The target is a bacterial mRNA interferase, with this sequence: MMAYPKKGEIYLVNFDPTVGHEVKKKRPAVIISNDIHNQFSPLVTVAPLSSNINKVYPFEVYIPKESAGLNENSKIMIIQLRSIDKKKLINKIGNIEDQEIINKINKMISEHFGL

We start from this minibinder: SAYFHEMLPTFRHLFNFYAPGMTGRQRRRFRRLLREYAESENDEALREAVQFDIYEVLAAAVEAKRAQ

Predicted structure:
């Protein structure tokens, strides 16, 4: 069985460096696409994380570091979700297994798309 | 930038979705912010300032919709 990124896993990601004149940085992101697509598509859908938690907007999801195996408490910026090539995934750095957090993520995705 | 070209349509979509729950003042402000954001493609400082204001109006709209 070939390894593939799974929903809820957090990867360090090389986002596209051509975003205006901004310097590209590696950024953590969580896989939010379903595992059927994650296995068979060259693309996955991700939402970036930020450790700047001074403001967590109601359309964002707070992630305690211990709940995902991360070095810093973080937030998931759902409205910045993106489809990216799997080749941009550098390495796995965490995994969200807490079903309550997964349910929050799914709810925020549903609100984002008006479902 | 790629973020700009993805985020502008996203903000327009979110406005359309949340607008029914906004006040007339909030809708006018959000429309103005969308115009300013669309004009900010090549001015990063302006774009970030406008996005901050968009996030504040959007946060209020999300809270209002959840309260219904």

Every structure and binding outcome here is a computational prediction, and none comes from an assay.

Computed against the starting design, our first parent, p.Glu63Asp is negative for binding. Glu63, in the binder's third helix, rests against target Pro58. Aspartate keeps the charge but is a carbon shorter, so reach may matter, though the mutant has no reliable bound structure to check.

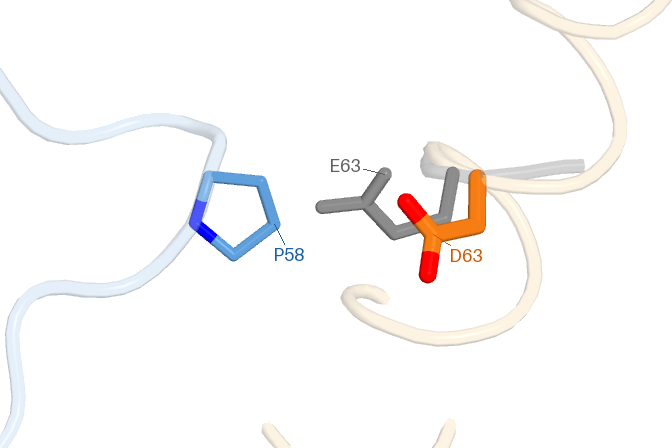
Here is p.Glu63Asp beside target Pro58, with the old side chain gray, the new one orange and the target blue. Here and below, any dashes link polar atoms that lie close in one sampled model; the text counts only contacts that most of the models share.

Think of p.Arg66Asn as a predicted downgrade to binding. Further along that helix, Arg66 lies against target Pro58, hydrogen-bonds to its backbone and forms a salt bridge with target Glu111. The mutant cannot be placed with confidence, and short, neutral asparagine probably cannot span those partners.

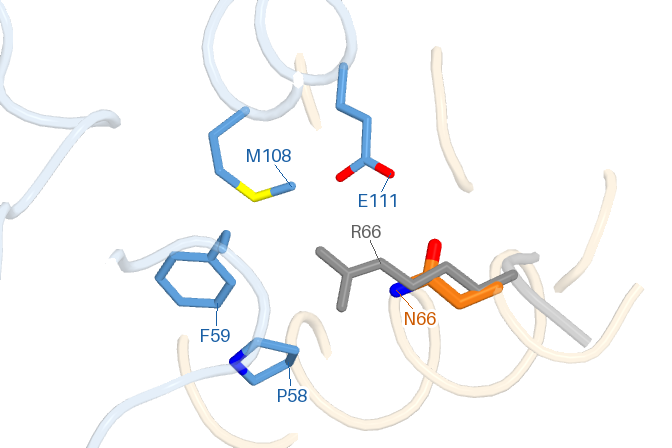
We see p.Arg66Asn with target Pro58 and Glu111.

Under p.Phe17Arg, the modelled affinity moves downward. Phe17, in the binder's first helix, covers target Gly114. With arginine the binding mode becomes uncertain, perhaps because a charged group is costly to bury there.

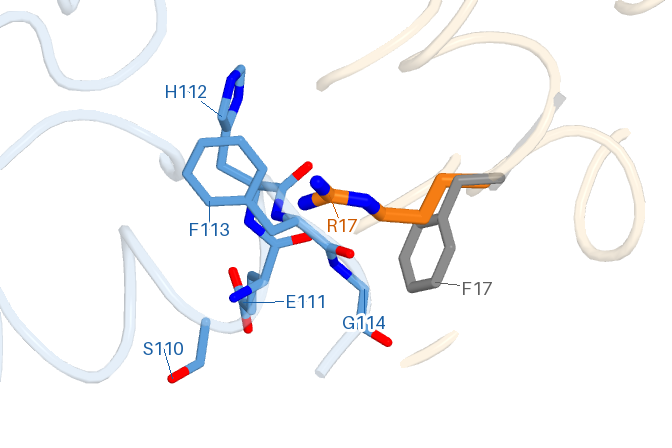
This is p.Phe17Arg near target His112, Phe113 and Gly114.

Against the parent, p.Val62Ile computes as negative for binding. Val62, in the third helix, also touches target Pro58. No dependable complex emerges with isoleucine, which suggests little room for even one extra carbon.

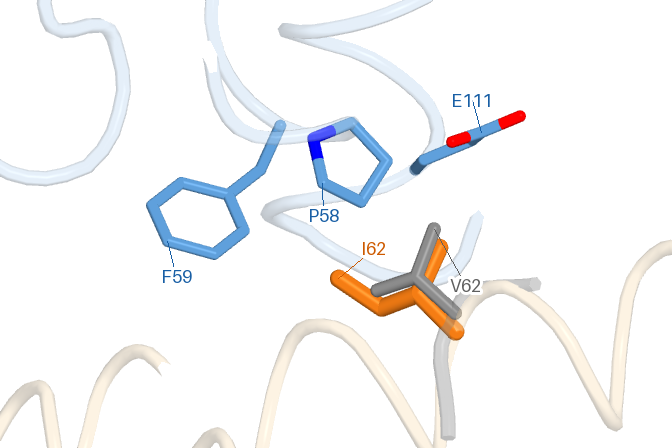
Target Pro58, Phe59 and Glu111 appear with p.Val62Ile.

Read p.Ala59Leu as a step down in predicted binding. The methyl of binder Ala59 tucks against target Tyr57 and Pro58. Leucine may be too bulky to let the third helix sit so close, although its placement is unresolved.

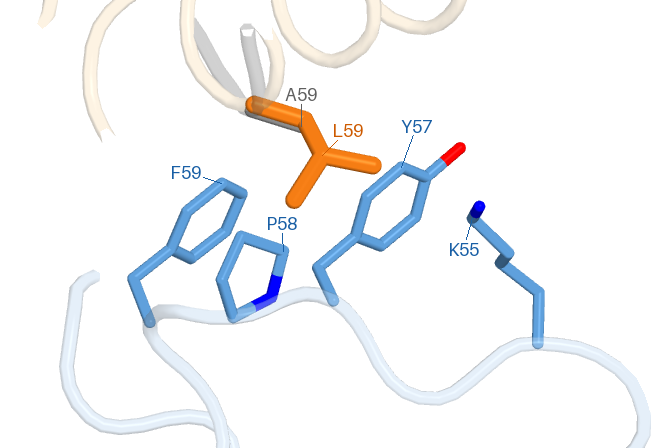
Here p.Ala59Leu is drawn beside target Tyr57 and Pro58.

With p.Arg66His, the expected affinity falls, and the mutant has no convincing docked position. Histidine is shorter than arginine and mostly uncharged, so it seems ill suited to linking the target's Pro58 backbone and Glu111.

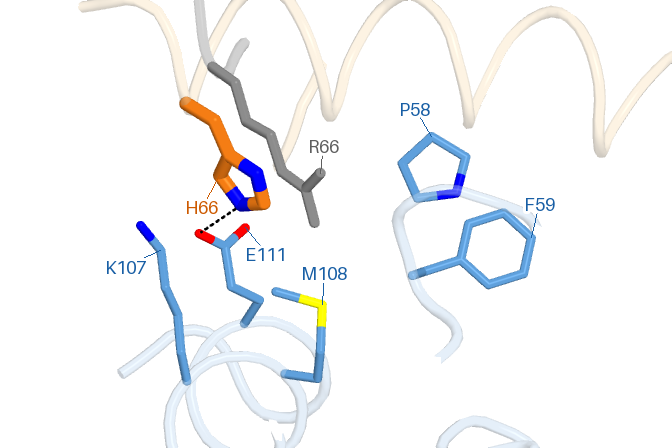
We see p.Arg66His with target Pro58, Lys107 and Glu111.

The computed effect of p.Arg66Ile on the parent's binding is negative. Again we have no trustworthy structure, but a hydrocarbon side chain can supply neither arginine's hydrogen bond nor its salt bridge. The starting design remains the parent.

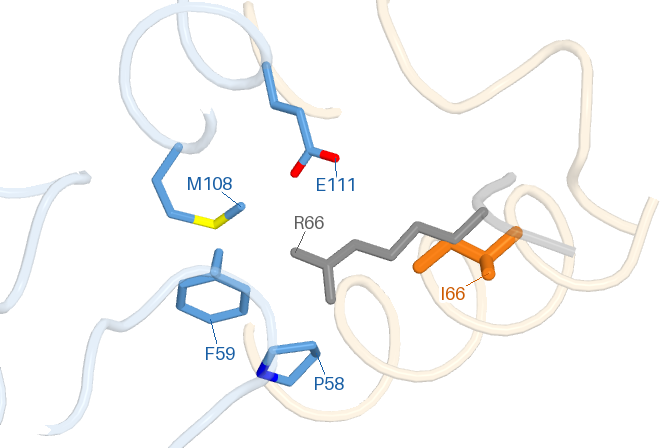
This is p.Arg66Ile near target Pro58, Met108 and Glu111.

Think of p.Ser1Asp as a predicted upgrade to binding. Ser1, at the tip of the binder's N-terminal loop, only grazes target Val19. Aspartate instead hydrogen-bonds to target Ser50, forms a salt bridge with Lys75 and leans on Met77, although it also approaches the target's like-charged Glu60. Binder Phe4 meanwhile gains contact with target Phe15, Pro48 and Arg82. The acid appears to help anchor the loop, and this mutant becomes the parent.

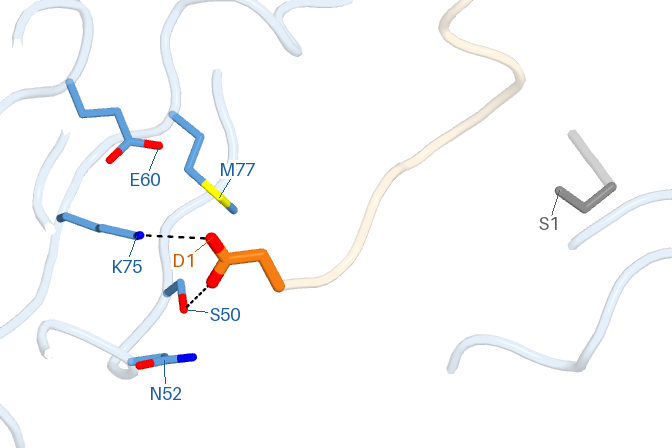
Target Ser50, Glu60, Lys75 and Met77 appear with p.Ser1Asp.

Under p.Phe17Leu, the modelled affinity moves upward. Leucine covers target Gly114 as phenylalanine does and, unlike arginine, keeps that spot nonpolar. Elsewhere, binder Asp1 loses its bonds to target Ser50 and Lys75 but also escapes Glu60. These mixed changes do not clearly explain the gain. We carry Leu17 forward with Asp1.

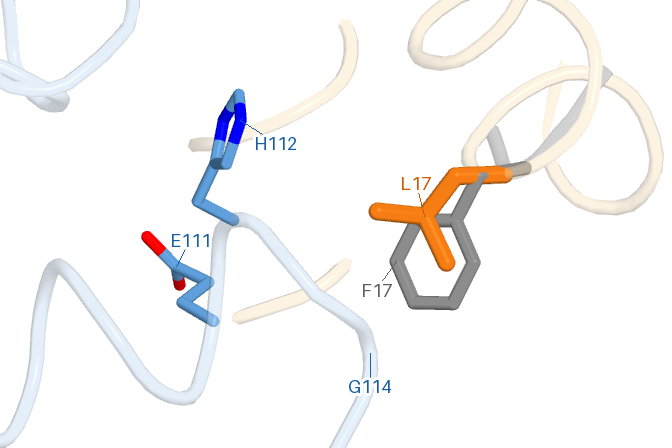
Here is p.Phe17Leu beside target His112 and Gly114.

Computed against this new parent, p.Glu56Met is strongly negative for binding. Glu56, in the third helix, hydrogen-bonds to target Tyr57. Methionine has similar length but is a poor hydrogen-bond acceptor, which may be why the mutant lacks a well-defined binding mode.

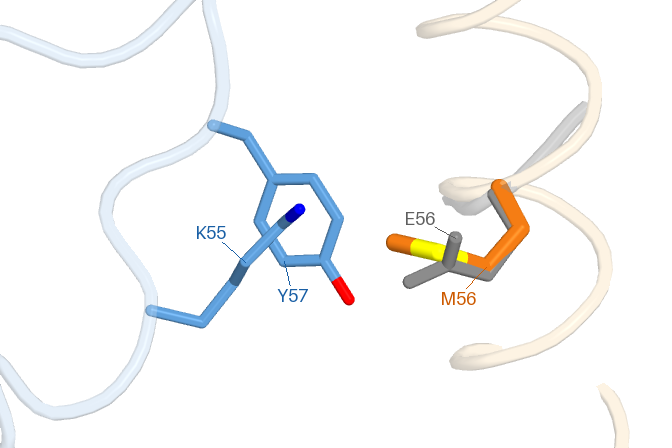
We see p.Glu56Met with target Lys55 and Tyr57.

Count p.Ala2Asp as an upgrade to predicted binding. Ala2, in the binder's loop, merely brushes target Arg82. On the target, the new aspartate hydrogen-bonds to Ser50 and Asn52, nestles against Asn52 and Met77, pairs with the charge of Lys75 and makes a backbone hydrogen bond to Gln80. Binder Phe4 settles against target Arg27, Pro48 and Met77, while binder Tyr3 leaves target Gln80. Position 2 seems well placed to deliver an acid to this polar patch, and Asp2 joins the parent.

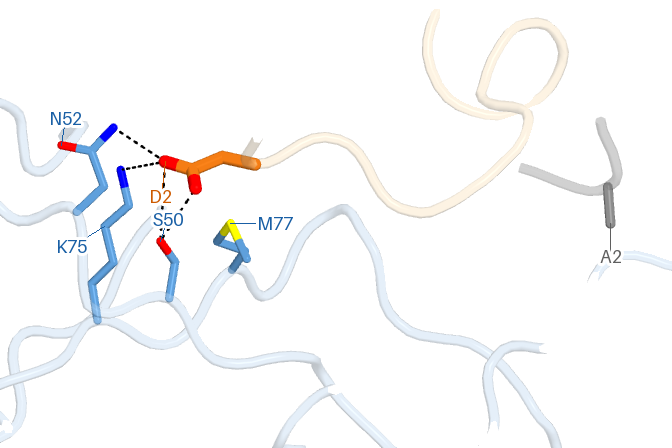
This is p.Ala2Asp among target Ser50, Asn52, Lys75 and Met77.

With p.Val62Tyr, the expected affinity drops sharply. Tyrosine keeps valine's contact with target Pro58 and adds Phe59, but the distant loop suffers. Binder Asp2 loses its hydrogen bond to target Asn52, and binder Phe4 loses target Met77 and its backbone bond to Gln80. As with isoleucine, extra bulk here may disturb how the binder sits.

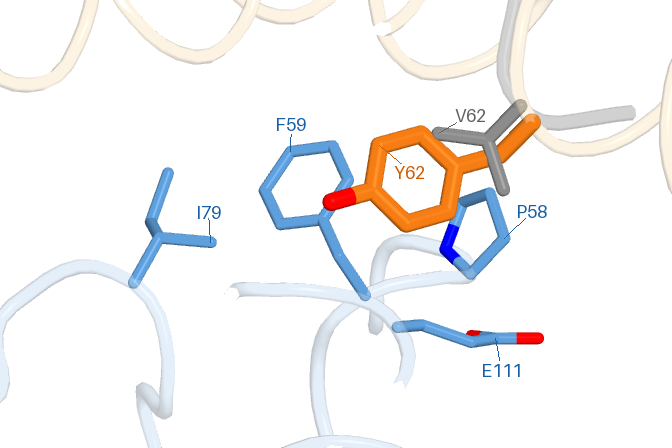
Target Pro58 and Phe59 appear with p.Val62Tyr.

Relative to the parent, p.Arg66Tyr computes as heavily negative for binding. The ring lies against target Lys107 and Glu111 and hydrogen-bonds to the latter, while binder Lys65 takes over the salt bridge. But arginine's hold on target Pro58 is gone, and binder Phe4 and His5 lose target Met77 and Phe15, respectively. Taken together, the substitutions here suggest that engaging Glu111 is not enough without also reaching the Pro58 backbone.

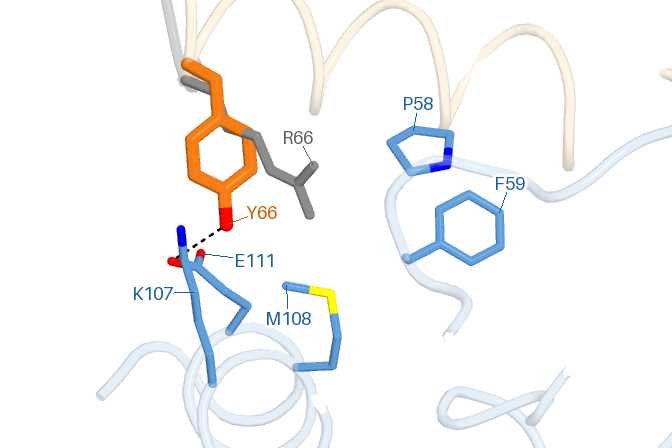
Here is p.Arg66Tyr with target Pro58, Lys107 and Glu111.

Think of p.Glu56Asn as a major downgrade to modelled binding. Asparagine is polar but shorter than glutamate, and the hydrogen bond to target Tyr57 dwindles to a glancing contact. The binder shifts, so that its Glu6 gains a salt bridge with target Arg82 while its Asp2 loses the bonds to target Ser50, Asn52 and Lys75. Position 56 apparently needs both reach and a good acceptor.

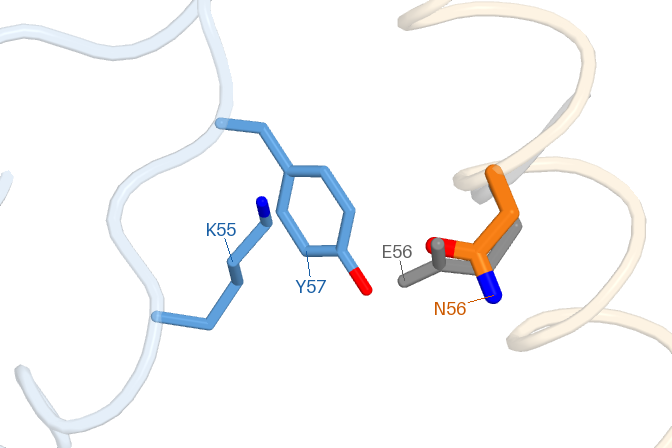
We see p.Glu56Asn beside target Lys55 and Tyr57.

Under p.Met7Ser, the predicted affinity moves downward. Met7, in the binder's loop, lies across target Ile79 and Gln80, whereas serine makes no lasting contact. Binder Asp2 trades its links to target Asn52, Lys75 and Met77 for a backbone bond to Arg27, and binder Tyr3 picks up target Tyr57 and Glu60. Methionine's long nonpolar chain may hold the loop in its better arrangement.

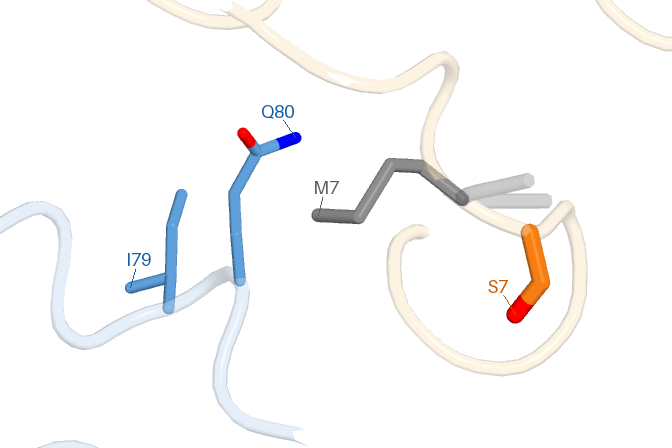
This is p.Met7Ser near target Ile79 and Gln80.

Computed against the parent, p.Phe4Trp is negative for binding. Phe4 fits against target Arg27, Pro48 and Met77, with a backbone bond to Gln80. Tryptophan only rests on Gln80, and binder Asp2 loses its bonds to target Ser50, Asn52 and Lys75. The larger ring probably fails to fit and dislodges its neighbours.

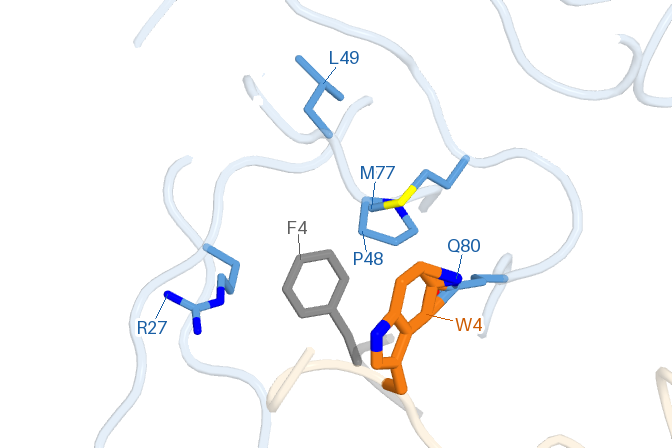
Target Arg27, Pro48, Met77 and Gln80 appear with p.Phe4Trp.

Take p.Tyr18Trp as a downgrade to expected binding. Tyr18, in the first helix, scarcely reaches target Glu111. Tryptophan makes fuller contact, and binder Tyr3 gains target Gln80, yet binder Asp2 again loses its bonds to target Ser50, Asn52 and Lys75. That loss may outweigh the added packing, though why it happens so far away is unclear.

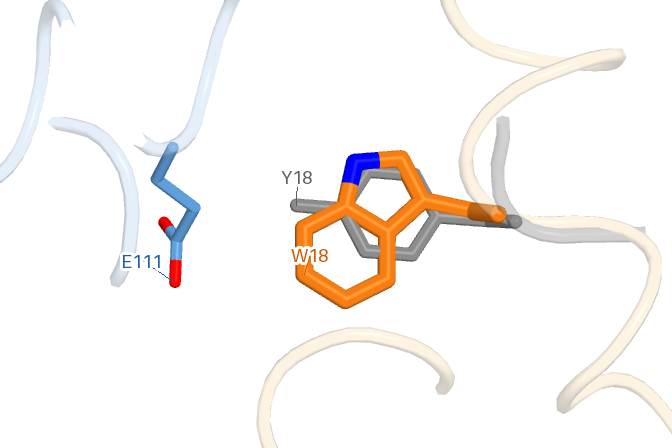
Here is p.Tyr18Trp beside target Glu111.

With p.Leu58Tyr, the modelled affinity falls steeply. Leu58, in the third helix, makes a hydrophobic contact with target Phe59. Tyrosine yields no credible complex, plausibly because its rigid ring and hydroxyl do not suit that space.

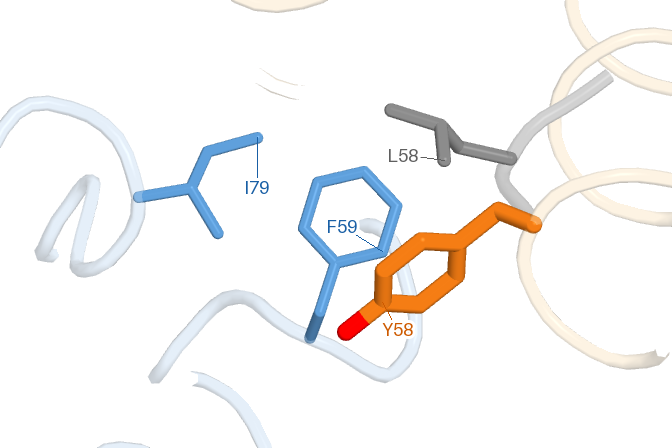
We see p.Leu58Tyr with target Phe59 and Ile79.

Set against the parent, p.Glu56Tyr computes as strongly negative for binding. Its bound position is uncertain, but a bulky, neutral phenol presumably cannot reproduce glutamate's hydrogen bond to target Tyr57.

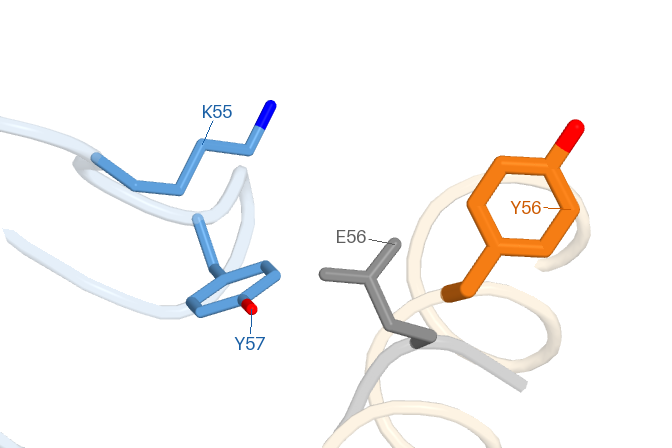
This is p.Glu56Tyr near target Lys55 and Tyr57.

The best design of the series carries p.Ser1Asp+p.Ala2Asp+p.Phe17Leu. It has a confidently modelled interface and is predicted to bind far better than the start. Here is its sequence: DDYFHEMLPTFRHLFNLYAPGMTGRQRRRFRRLLREYAESENDEALREAVQFDIYEVLAAAVEAKRAQ

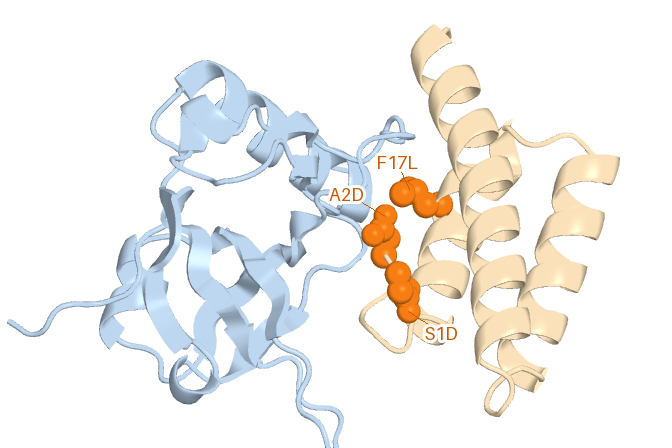
In the whole final complex, the target is pale blue, the binder pale orange, and the side chains that differ from the start are orange spheres.

So what does this target want from a binder? In the N-terminal loop, the predictions favor aspartate at position 2, facing target Ser50, Asn52 and Lys75. Aspartate at position 1 helps when introduced, but has no steady contact in the final complex. They also favor phenylalanine at 4 against target Arg27, Pro48 and Met77, and methionine at 7 against target Ile79 and Gln80. In the first helix, leucine at 17 is preferred over target Gly114, ahead of phenylalanine and then arginine.

Along the third helix, the predictions favor a close fit around target Tyr57, Pro58 and Phe59. That means nonpolar Leu58, small Ala59 and Val62, full-length glutamates at 56 and 63, and Arg66 spanning target Pro58 and Glu111. Binder His5, Glu6, His13, Leu14 and Tyr55 also contact the target, but their alternatives are untested.

The changes to avoid, by these predictions, are extra bulk at 4, 18, 58, 59 and 62, shorter side chains at 7 and 63, and giving up Glu56 or Arg66. A new local contact is a poor bargain when it comes with a looser hold by the N-terminal loop.